Designing a nanobody against a bacterial four-helix bundle protein

The target is a bacterial four-helix bundle protein: MGKVFDIKDRTFQYALKAIEVYNKLQSQKNSAGWIIGKQYLRSATSIGANIQEAQSGESKADFIHKYSIAQKEARESLYWLNLLKASKILHNEDLEYLIKETNEIISVITKIIVNTKNGLKNGKKQ

The starting nanobody, numbered sequentially along its chain, is: EVQLVESGGGLVQAGGSLRLSCVASGISISDDTLAWYRQPPGNERDWVATILGGLTLYADSVKGRFTVSRDNAKNTLYLQMNSLEPEDTATYYCWDMRTEIWGQGTLVTVSS

Backbone model:
């Protein structure tokens, strides 16, 4: 398949799945799951929010900054997912999908940051 | 300059107890998510415990034996380790989520 999924669309779909997982955690009688679920939802939805904000077109430095925030939010999200797994609060199949997708999103964001920085270092600043 | 400095490790007999400390400087830990990890000799770093506000979580292998706590006035994270087993032998690290900083580690050796 070609490039059907740009990072903006991918992180939006990721946020929709995070909402589904949050709702599942809220329906369980497990207060740790409620607390961690809230933390995960915040960080997970912030990934796409920062990527969307980066589209403002201000400067390459601002773009890199917003993507760096998104990268940090993605790494935080991965921590919450790993914690849910290690503590056995959440079912493995849904969790394994999100862990894999979070890792892939981190990889894509990292490549975008590196490529943008390389363009900046090559003196294409306007 | 942000630092996490672990201490309290040493040699202890099986069944014994140790209390590890992780002193933070350059940041306040009062609202942070903090964790203890351990790296057994020749193995990967494993999750041990997490403290998040009033919530504490433990790996199954240490549940009931280890207690994580923090003293905000001393900017210090603690790990109380009771009923130690040889399998608890590892270098213990503290970790802060906000800064993503690790401490240098403190070695715990549990002899049979």
């Amino acid at each position: 398949m070609g490039k059907v999924f740009d990072i903006k669309d991918r992180t939006f779909q990721y946020a929709l799945k995070a909402i589904e997982v949050y709702n599942k955690l809220q329906s369980q009688k497990n207060s740790a799951g409620w607390i961690i679920g809230k933390q995960y939802l915040r960080s997970a939805t912030s990934i796409g929010a920062n990527i969307q904000e980066a589209q403002s077109g201000e400067s390459k430095a601002d773009f890199i900054h917003k993507y760096s925030i998104a990268q940090k939010e993605a790494r935080e999200s991965l921590y919450w997912l790993n914690l849910l797994k290690a503590s056995k609060i959440l079912h493995n199949e849904d969790l394994e999908y999100l862990i894999k997708e979070t890792n892939e999103i981190i990889s894509v964001i990292t490549k975008i940051i590196v490529n943008t920085k390389n363009g900046l270092k090559n003196g294409k600043k306007q | 300059e942000v630092q996490l400095v672990e201490s309290g490790g040493g040699l202890v007999q099986a069944g014994g107890s140790l209390r590890l400390s992780c002193v933070a400087s350059g940041i306040s830990i009062s609202d942070d998510t903090l964790a203890w990890y351990r790296q057994p000799p020749g193995n990967e770093r494993d999750w041990v415990a997490t403290i998040l506000g009033g919530l504490t979580l433990y790996a199954d292998s240490v549940k009931g034996r280890f207690t994580v706590s923090r003293d905000n006035a001393k900017n210090t994270l603690y790990l109380q380790m009771n009923s130690l087993e040889p399998e608890d032998t590892a270098t213990y690290y503290c970790w802060d989520m906000r800064t993503e900083i690790w401490g240098q580690g403190t070695l715990v050796t549990v002899s049979s």

All structures and binding outcomes here are computed, not measured.

1. The starting design is our baseline. In its CDR3 loop, Arg98 makes a backbone hydrogen bond to target Lys72. How does arginine 98 to aspartate look for binding? Result: Poor; predicted binding deteriorates sharply, and no reliable bound structure emerges. The charge reversal may be responsible, though a backbone contact alone does not explain the loss.

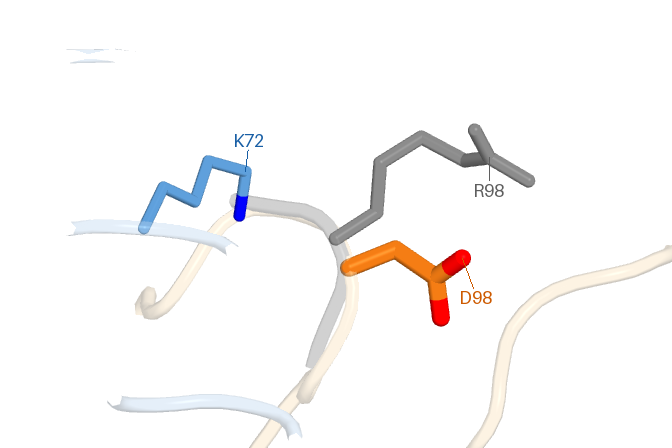
Arginine 98 to aspartate, overlaid on the earlier pose near target Lys72, with the old side chain gray, the new one orange and target residues blue. In every panel, a dashed line is a polar contact in that particular model; the text goes by what most predictions agree on, which may be fewer bonds.

2. In the binder's CDR1, Thr33 rests against target Trp80. Does threonine 33 to serine make a better binder than the baseline? Result: No, a far poorer one is predicted, with no dependable placement on the target. Serine keeps the hydroxyl but lacks the methyl group, which suggests that nonpolar contact with the tryptophan matters.

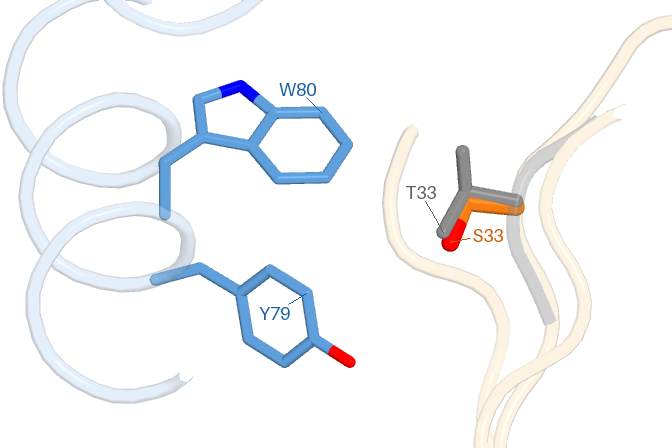
Threonine 33 to serine, overlaid on the earlier pose near target Tyr79 and Trp80.

3. Binder Arg98 bonds through its backbone to target Lys72, and binder Glu100 forms a salt bridge with target Arg75. Is binding impaired by arginine 98 to lysine with glutamate 100 to glutamine? Result: Not at all; predicted binding is enhanced, and this becomes the baseline. Lys98 keeps the positive charge and backbone bond, while Gln100 trades the salt bridge for a hydrogen bond to the backbone of target Lys72. Neither mutation can be credited alone.

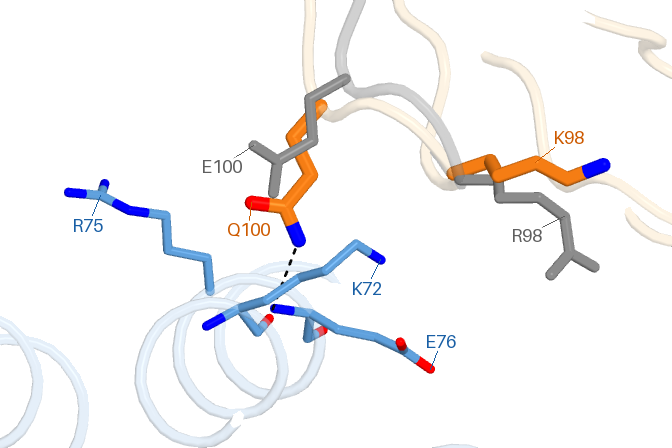
Arginine 98 to lysine and glutamate 100 to glutamine, with target Lys72, Arg75 and Glu76.

4. Binder Thr33 touches target Trp80, Leu52 touches target Ile35 and Trp80, Leu55 touches target Ala32 and Ile36, and Gln100 bonds to target Lys72. Should we expect a gain from threonine 33 to methionine, leucine 52 to phenylalanine, leucine 55 to alanine and glutamine 100 to alanine? Result: No, a large loss is predicted, and the binding position is uncertain. Crowding around target Trp80 is plausible, as is lost contact at the alanines.

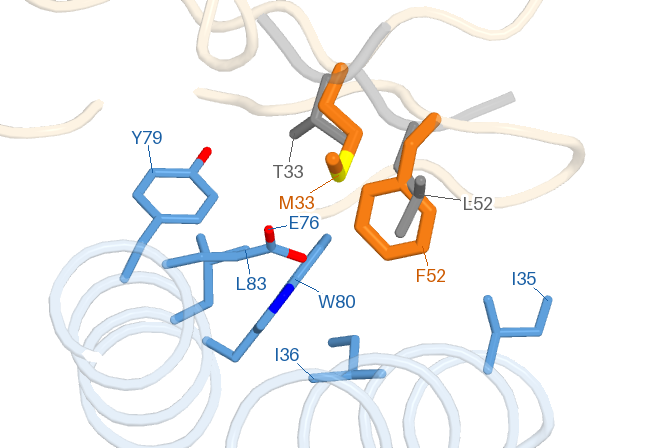
Leucine 52 to phenylalanine and threonine 33 to methionine, with target Ile35, Tyr79 and Trp80.

5. In the binder's CDR2, Thr50 hydrogen-bonds to target Tyr79 and touches target Leu83, while Leu55 lies against target Ala32 and Ile36. How do threonine 50 to arginine and leucine 55 to phenylalanine look? Result: Poor; computed binding deteriorates greatly, leaving no convincing complex. Both replacements are larger, and either might overfill its site.

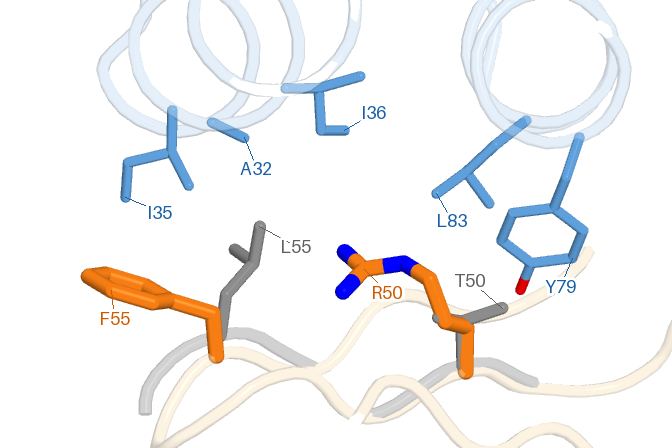
Threonine 50 to arginine and leucine 55 to phenylalanine, overlaid on the earlier pose near target Ile36, Tyr79 and Leu83.

6. Binder Thr50 and Trp95 contact target Tyr79, Thr50 and Leu57 share target Leu83, Leu57 also reaches target Ser87, and Leu52 meets target Ile35 and Trp80. Do threonine 50 to isoleucine, leucine 52 to methionine, leucine 57 to serine and tryptophan 95 to asparagine make a better binder? Result: No, it is predicted to be much poorer and cannot be placed reliably. Losing a hydrogen bond and losing nonpolar surface may both contribute.

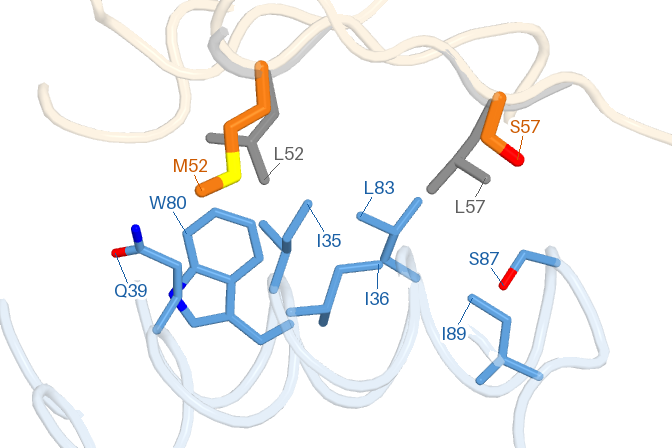
Leucine 52 to methionine and leucine 57 to serine, overlaid on the earlier pose near target Ile35, Trp80 and Leu83.

7. Binder Thr50 offers a hydrogen bond to target Tyr79 and sits against target Leu83. Is binding impaired by threonine 50 to valine? Result: Yes, severely, in the prediction. Val50 still touches target Leu83, but the hydrogen bond is gone. Valine has nearly threonine's shape, with a methyl in place of the hydroxyl, so the hydroxyl is probably what this position needs.

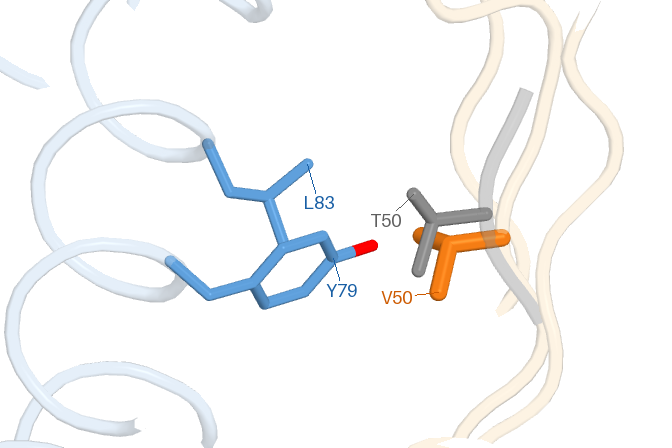
Threonine 50 to valine, with target Tyr79 and Leu83.

8. In the binder's CDR3, Met97 nestles among target Glu76, Tyr79 and Trp80. Should methionine 97 to leucine be considered a gain-of-binding variant? Result: Yes, it gains predicted binding and joins the baseline. Leu97 has the same neighbours, so the contacts alone do not explain the gain. Its branched, less flexible side chain may fit the aromatic rings more readily.

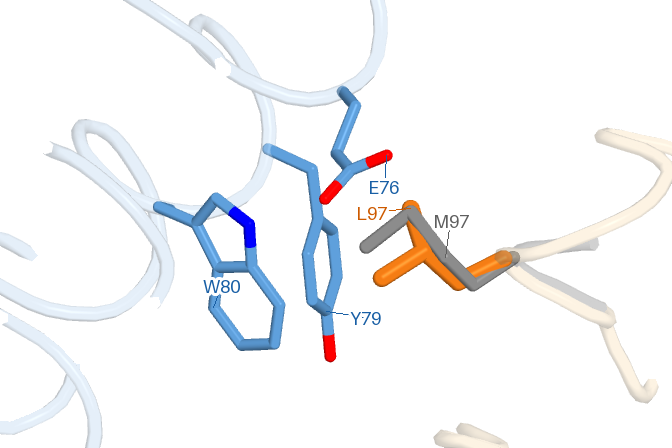
Methionine 97 to leucine, with target Glu76, Tyr79 and Trp80.

9. Target Tyr79 is grazed by binder Ala35 and contacted by binder Thr50 and Trp95; target Leu83 meets binder Thr50 and Leu57. How do alanine 35 to valine, threonine 50 to lysine, leucine 57 to valine and tryptophan 95 to serine look? Result: Poor; modelled binding falls steeply, with no trustworthy pose. Removing both the threonine hydroxyl and the tryptophan ring probably disrupts contact with the tyrosine.

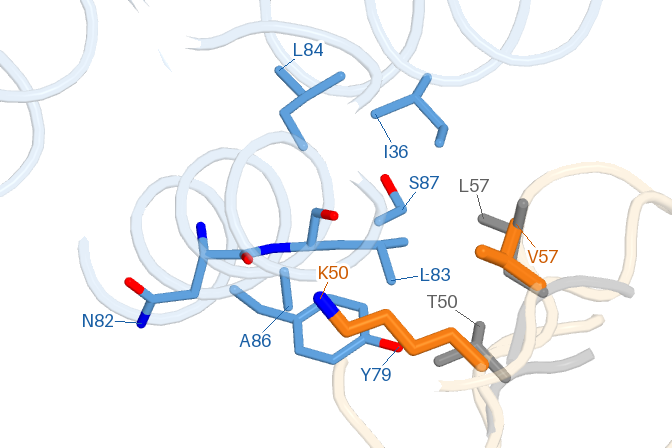
Leucine 57 to valine and threonine 50 to lysine, overlaid on the earlier pose near target Tyr79 and Leu83.

10. Binder Thr33 now touches target Tyr79 and Trp80, and binder Trp95 leans on the same tyrosine. Do threonine 33 to phenylalanine and tryptophan 95 to serine beat the baseline? Result: No, predicted binding is far weaker, and the complex is ill defined. A ring added at one position apparently cannot replace a ring removed at another, and may itself cause crowding.

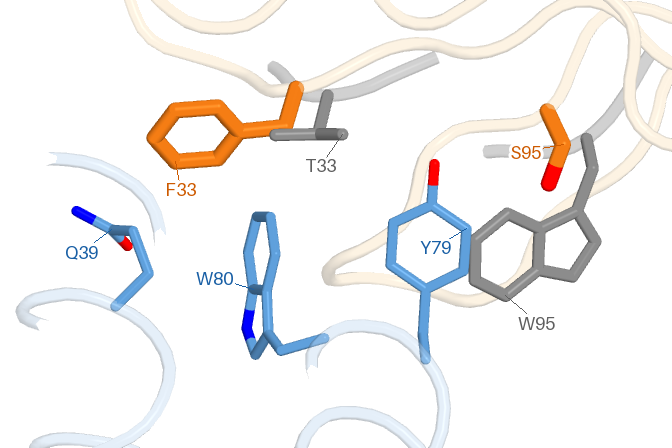
Threonine 33 to phenylalanine and tryptophan 95 to serine, with target Gln39, Tyr79 and Trp80.

11. Binder Thr33 and Leu97 share target Tyr79 and Trp80, Leu97 also touches target Glu76, Leu55 meets target Ala32 and Ile36, and Leu57 meets target Leu83. Is binding impaired by threonine 33 to histidine, leucine 55 to tryptophan, leucine 57 to methionine and leucine 97 to arginine? Result: Yes, predicted binding is badly impaired, with no clear binding position. Added bulk and charge may suit this largely nonpolar surface poorly.

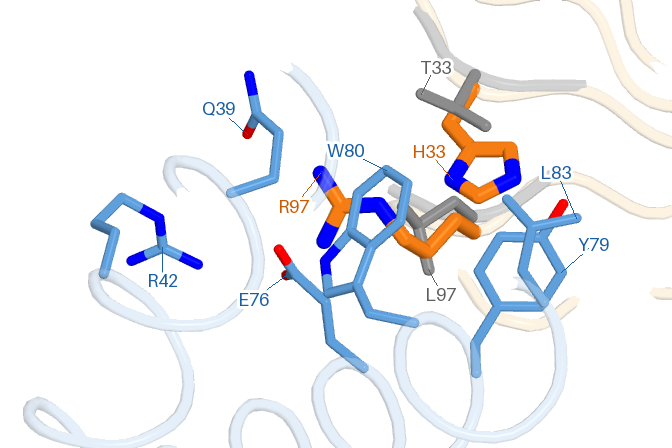
Leucine 97 to arginine and threonine 33 to histidine, overlaid on the earlier pose near target Glu76, Tyr79 and Trp80.

12. Binder Thr50 contacts target Tyr79 and Leu83, and binder Leu55 contacts target Ala32 and Ile36. Does threonine 50 to leucine with leucine 55 to methionine count as a gain? Result: No, the computed loss is large, and no credible pose remains. Leucine, like valine, lacks the hydroxyl, a likely cause, although the methionine's effect is not separated.

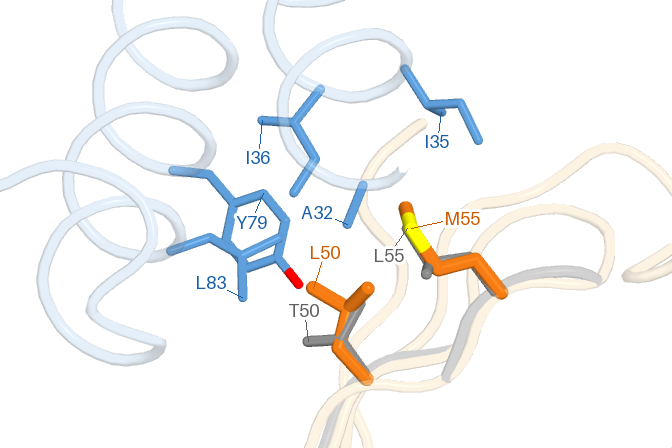
Leucine 55 to methionine and threonine 50 to leucine, overlaid on the earlier pose near target Ile36, Tyr79 and Leu83.

13. Binder Thr33 lies against target Tyr79 and Trp80, while the backbone of binder Lys98 bonds to target Lys72. How do threonine 33 to aspartate and lysine 98 to valine look? Result: Poor; expected binding drops sharply, and placement is unreliable. Burying a carboxylate against aromatic rings is probably costly, and losing the lysine's charge may add to that.

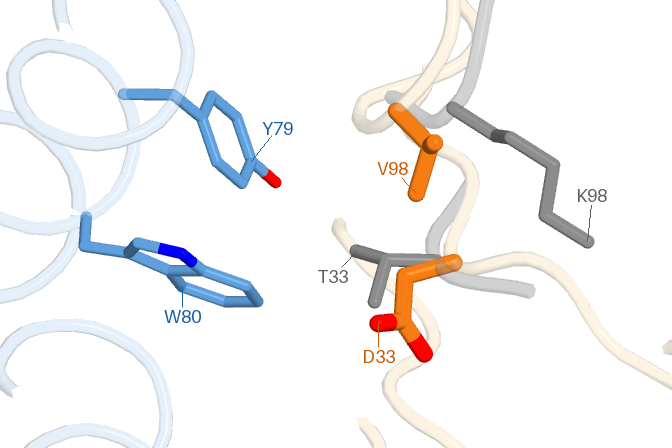
Threonine 33 to aspartate and lysine 98 to valine, overlaid on the earlier pose near target Tyr79 and Trp80.

14. Binder Leu57 touches target Leu83, and binder Trp95 touches target Tyr79. Do leucine 57 to isoleucine and tryptophan 95 to isoleucine give a better binder? Result: No, a far poorer one is predicted, without a well-defined complex. Both positions stay hydrophobic, so size or shape seems to matter at one or both.

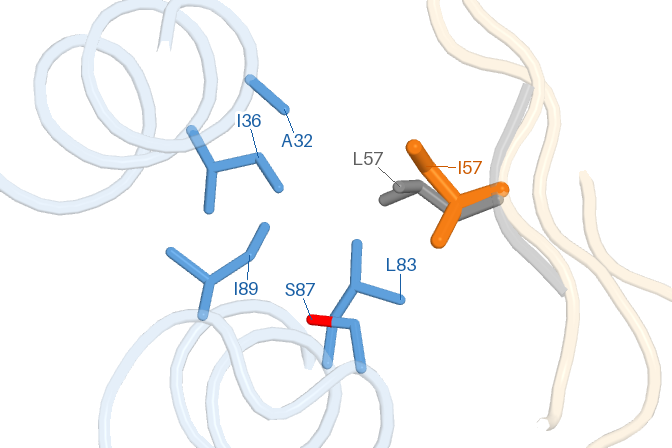
Leucine 57 to isoleucine, overlaid on the earlier pose near target Ile36, Leu83 and Ile89.

15. Binder Thr33 touches target Tyr79 and Trp80, Leu52 touches target Ile35 and Trp80, Thr99 has no lasting contact, and Gln100 bonds to the backbone of target Lys72. Is binding impaired by threonine 33 to proline, leucine 52 to valine, threonine 99 to serine and glutamine 100 to glutamate? Result: Not at all; predicted binding improves, and this becomes the baseline. Pro33 and Val52 both meet target Trp80, Ser99 still has no steady partner, and Glu100 restores the salt bridge with target Arg75. Binder Leu55 now also reaches target Ile35, and binder Leu57 reaches target Ile89. Compact side chains may let the loops settle closer, but no single mutation can be credited.

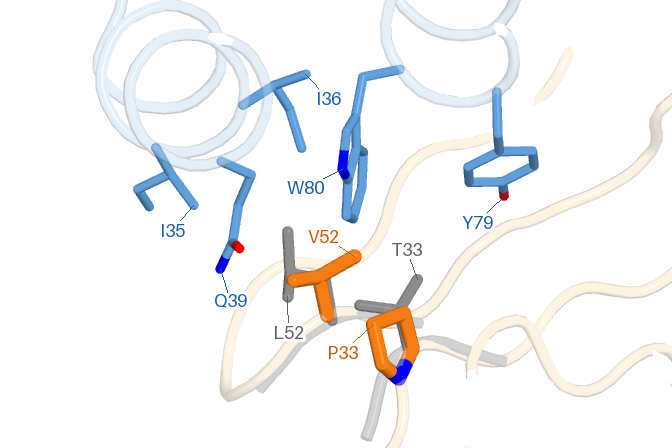
Leucine 52 to valine and threonine 33 to proline, with target Ile35, Tyr79 and Trp80.

16. Binder Pro33 sits against target Trp80. Should proline 33 to leucine be considered a gain-of-binding variant? Result: No, it loses heavily in predicted binding and finds no reliable pose. Leucine is also nonpolar but reaches farther than proline or threonine, which suggests that space here is tight.

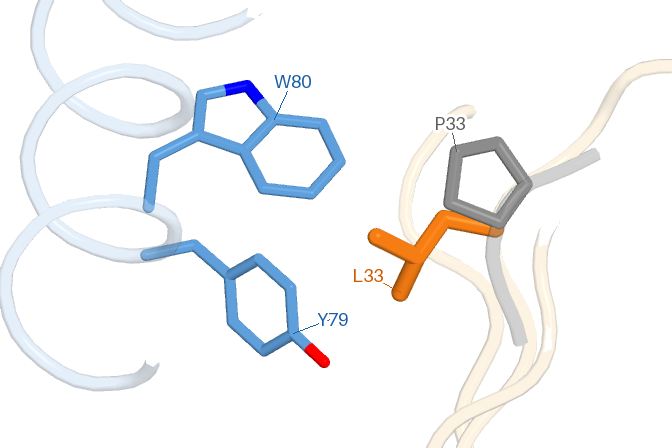
Proline 33 to leucine, overlaid on the earlier pose near target Tyr79 and Trp80.

17. Binder Leu57 touches target Ile36, Leu83 and Ile89; Trp95 touches target Tyr79; Leu97 touches target Glu76, Tyr79 and Trp80; and Glu100 pairs with target Arg75. How do leucine 57 to glutamine, tryptophan 95 to leucine, leucine 97 to tyrosine and glutamate 100 to glutamine look? Result: Poor; modelled binding deteriorates greatly, and the arrangement is uncertain. Gln100 appears in earlier baselines, so disturbed hydrophobic packing is the likelier cause.

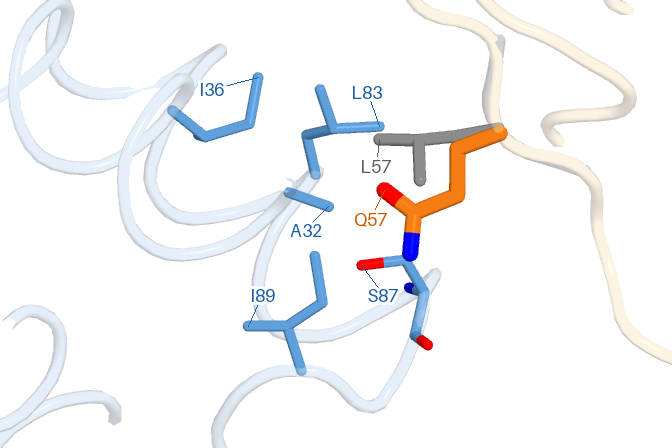
Leucine 57 to glutamine, overlaid on the earlier pose near target Ile36, Leu83 and Ile89.

18. Binder Leu97 lies among target Glu76, Tyr79 and Trp80. Does leucine 97 to lysine make a better binder than the baseline? Result: No, a much poorer one is predicted, with no convincing placement. Lysine could in principle pair with the glutamate, but burying its charge beside the rings probably costs more than pairing returns.

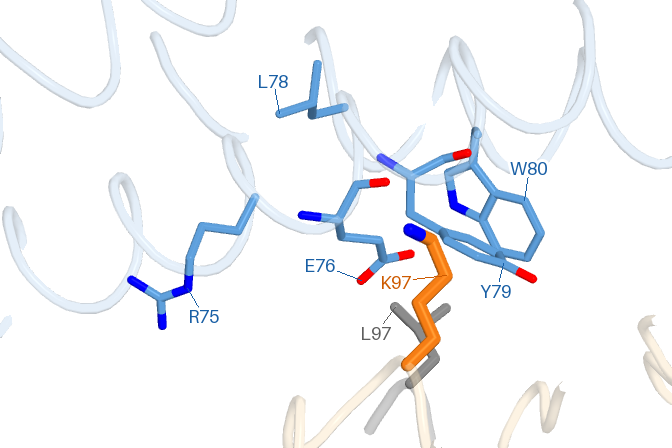
Leucine 97 to lysine, overlaid on the earlier pose near target Glu76, Tyr79 and Trp80.

The best design is variant 15, predicted to bind far better than the start: EVQLVESGGGLVQAGGSLRLSCVASGISISDDPLAWYRQPPGNERDWVATIVGGLTLYADSVKGRFTVSRDNAKNTLYLQMNSLEPEDTATYYCWDLKSEIWGQGTLVTVSS

Its interface is modelled with confidence. It carries threonine 33 to proline, leucine 52 to valine, methionine 97 to leucine, arginine 98 to lysine and threonine 99 to serine.

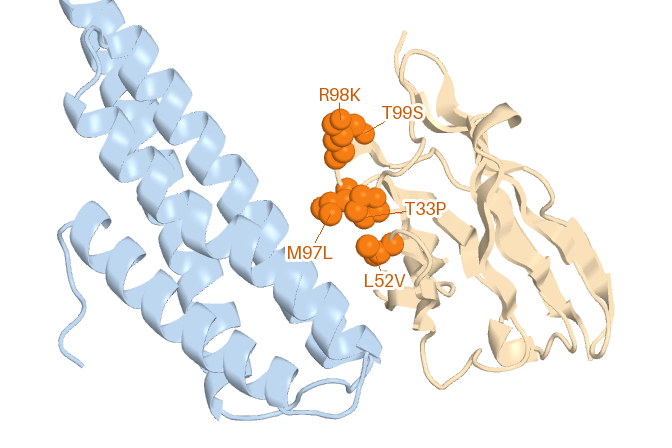
The whole final complex, with the target pale blue, the binder pale orange and side chains that differ from the start as orange spheres.

So what does this target want? The predictions favor closely fitted nonpolar side chains around its helical residues Tyr79, Trp80 and Leu83. Single mutations give the clearest guidance for the binder: threonine at 50 to hydrogen-bond with target Tyr79, leucine at 97 against the rings, and a compact residue with nonpolar surface, proline or threonine, at 33.

Binder Trp95, Val52, Leu55 and Leu57 extend the hydrophobic contact, although these positions change only in combinations. At the polar edge, the favored binders have lysine or arginine at 98, and at 100 either glutamine or the glutamate that pairs with target Arg75. The binder's framework also takes part, untested by mutation: Trp47 rests on target Leu83, Ala86 and Ser87, and Asp60 forms a salt bridge with target Lys88.

The predictions argue against removing the hydroxyl at binder position 50, and against serine or leucine at 33, lysine at 97 or aspartate at 98. They also favor keeping binder Leu55, Leu57 and Trp95, since every combination that replaces one of them fares far worse.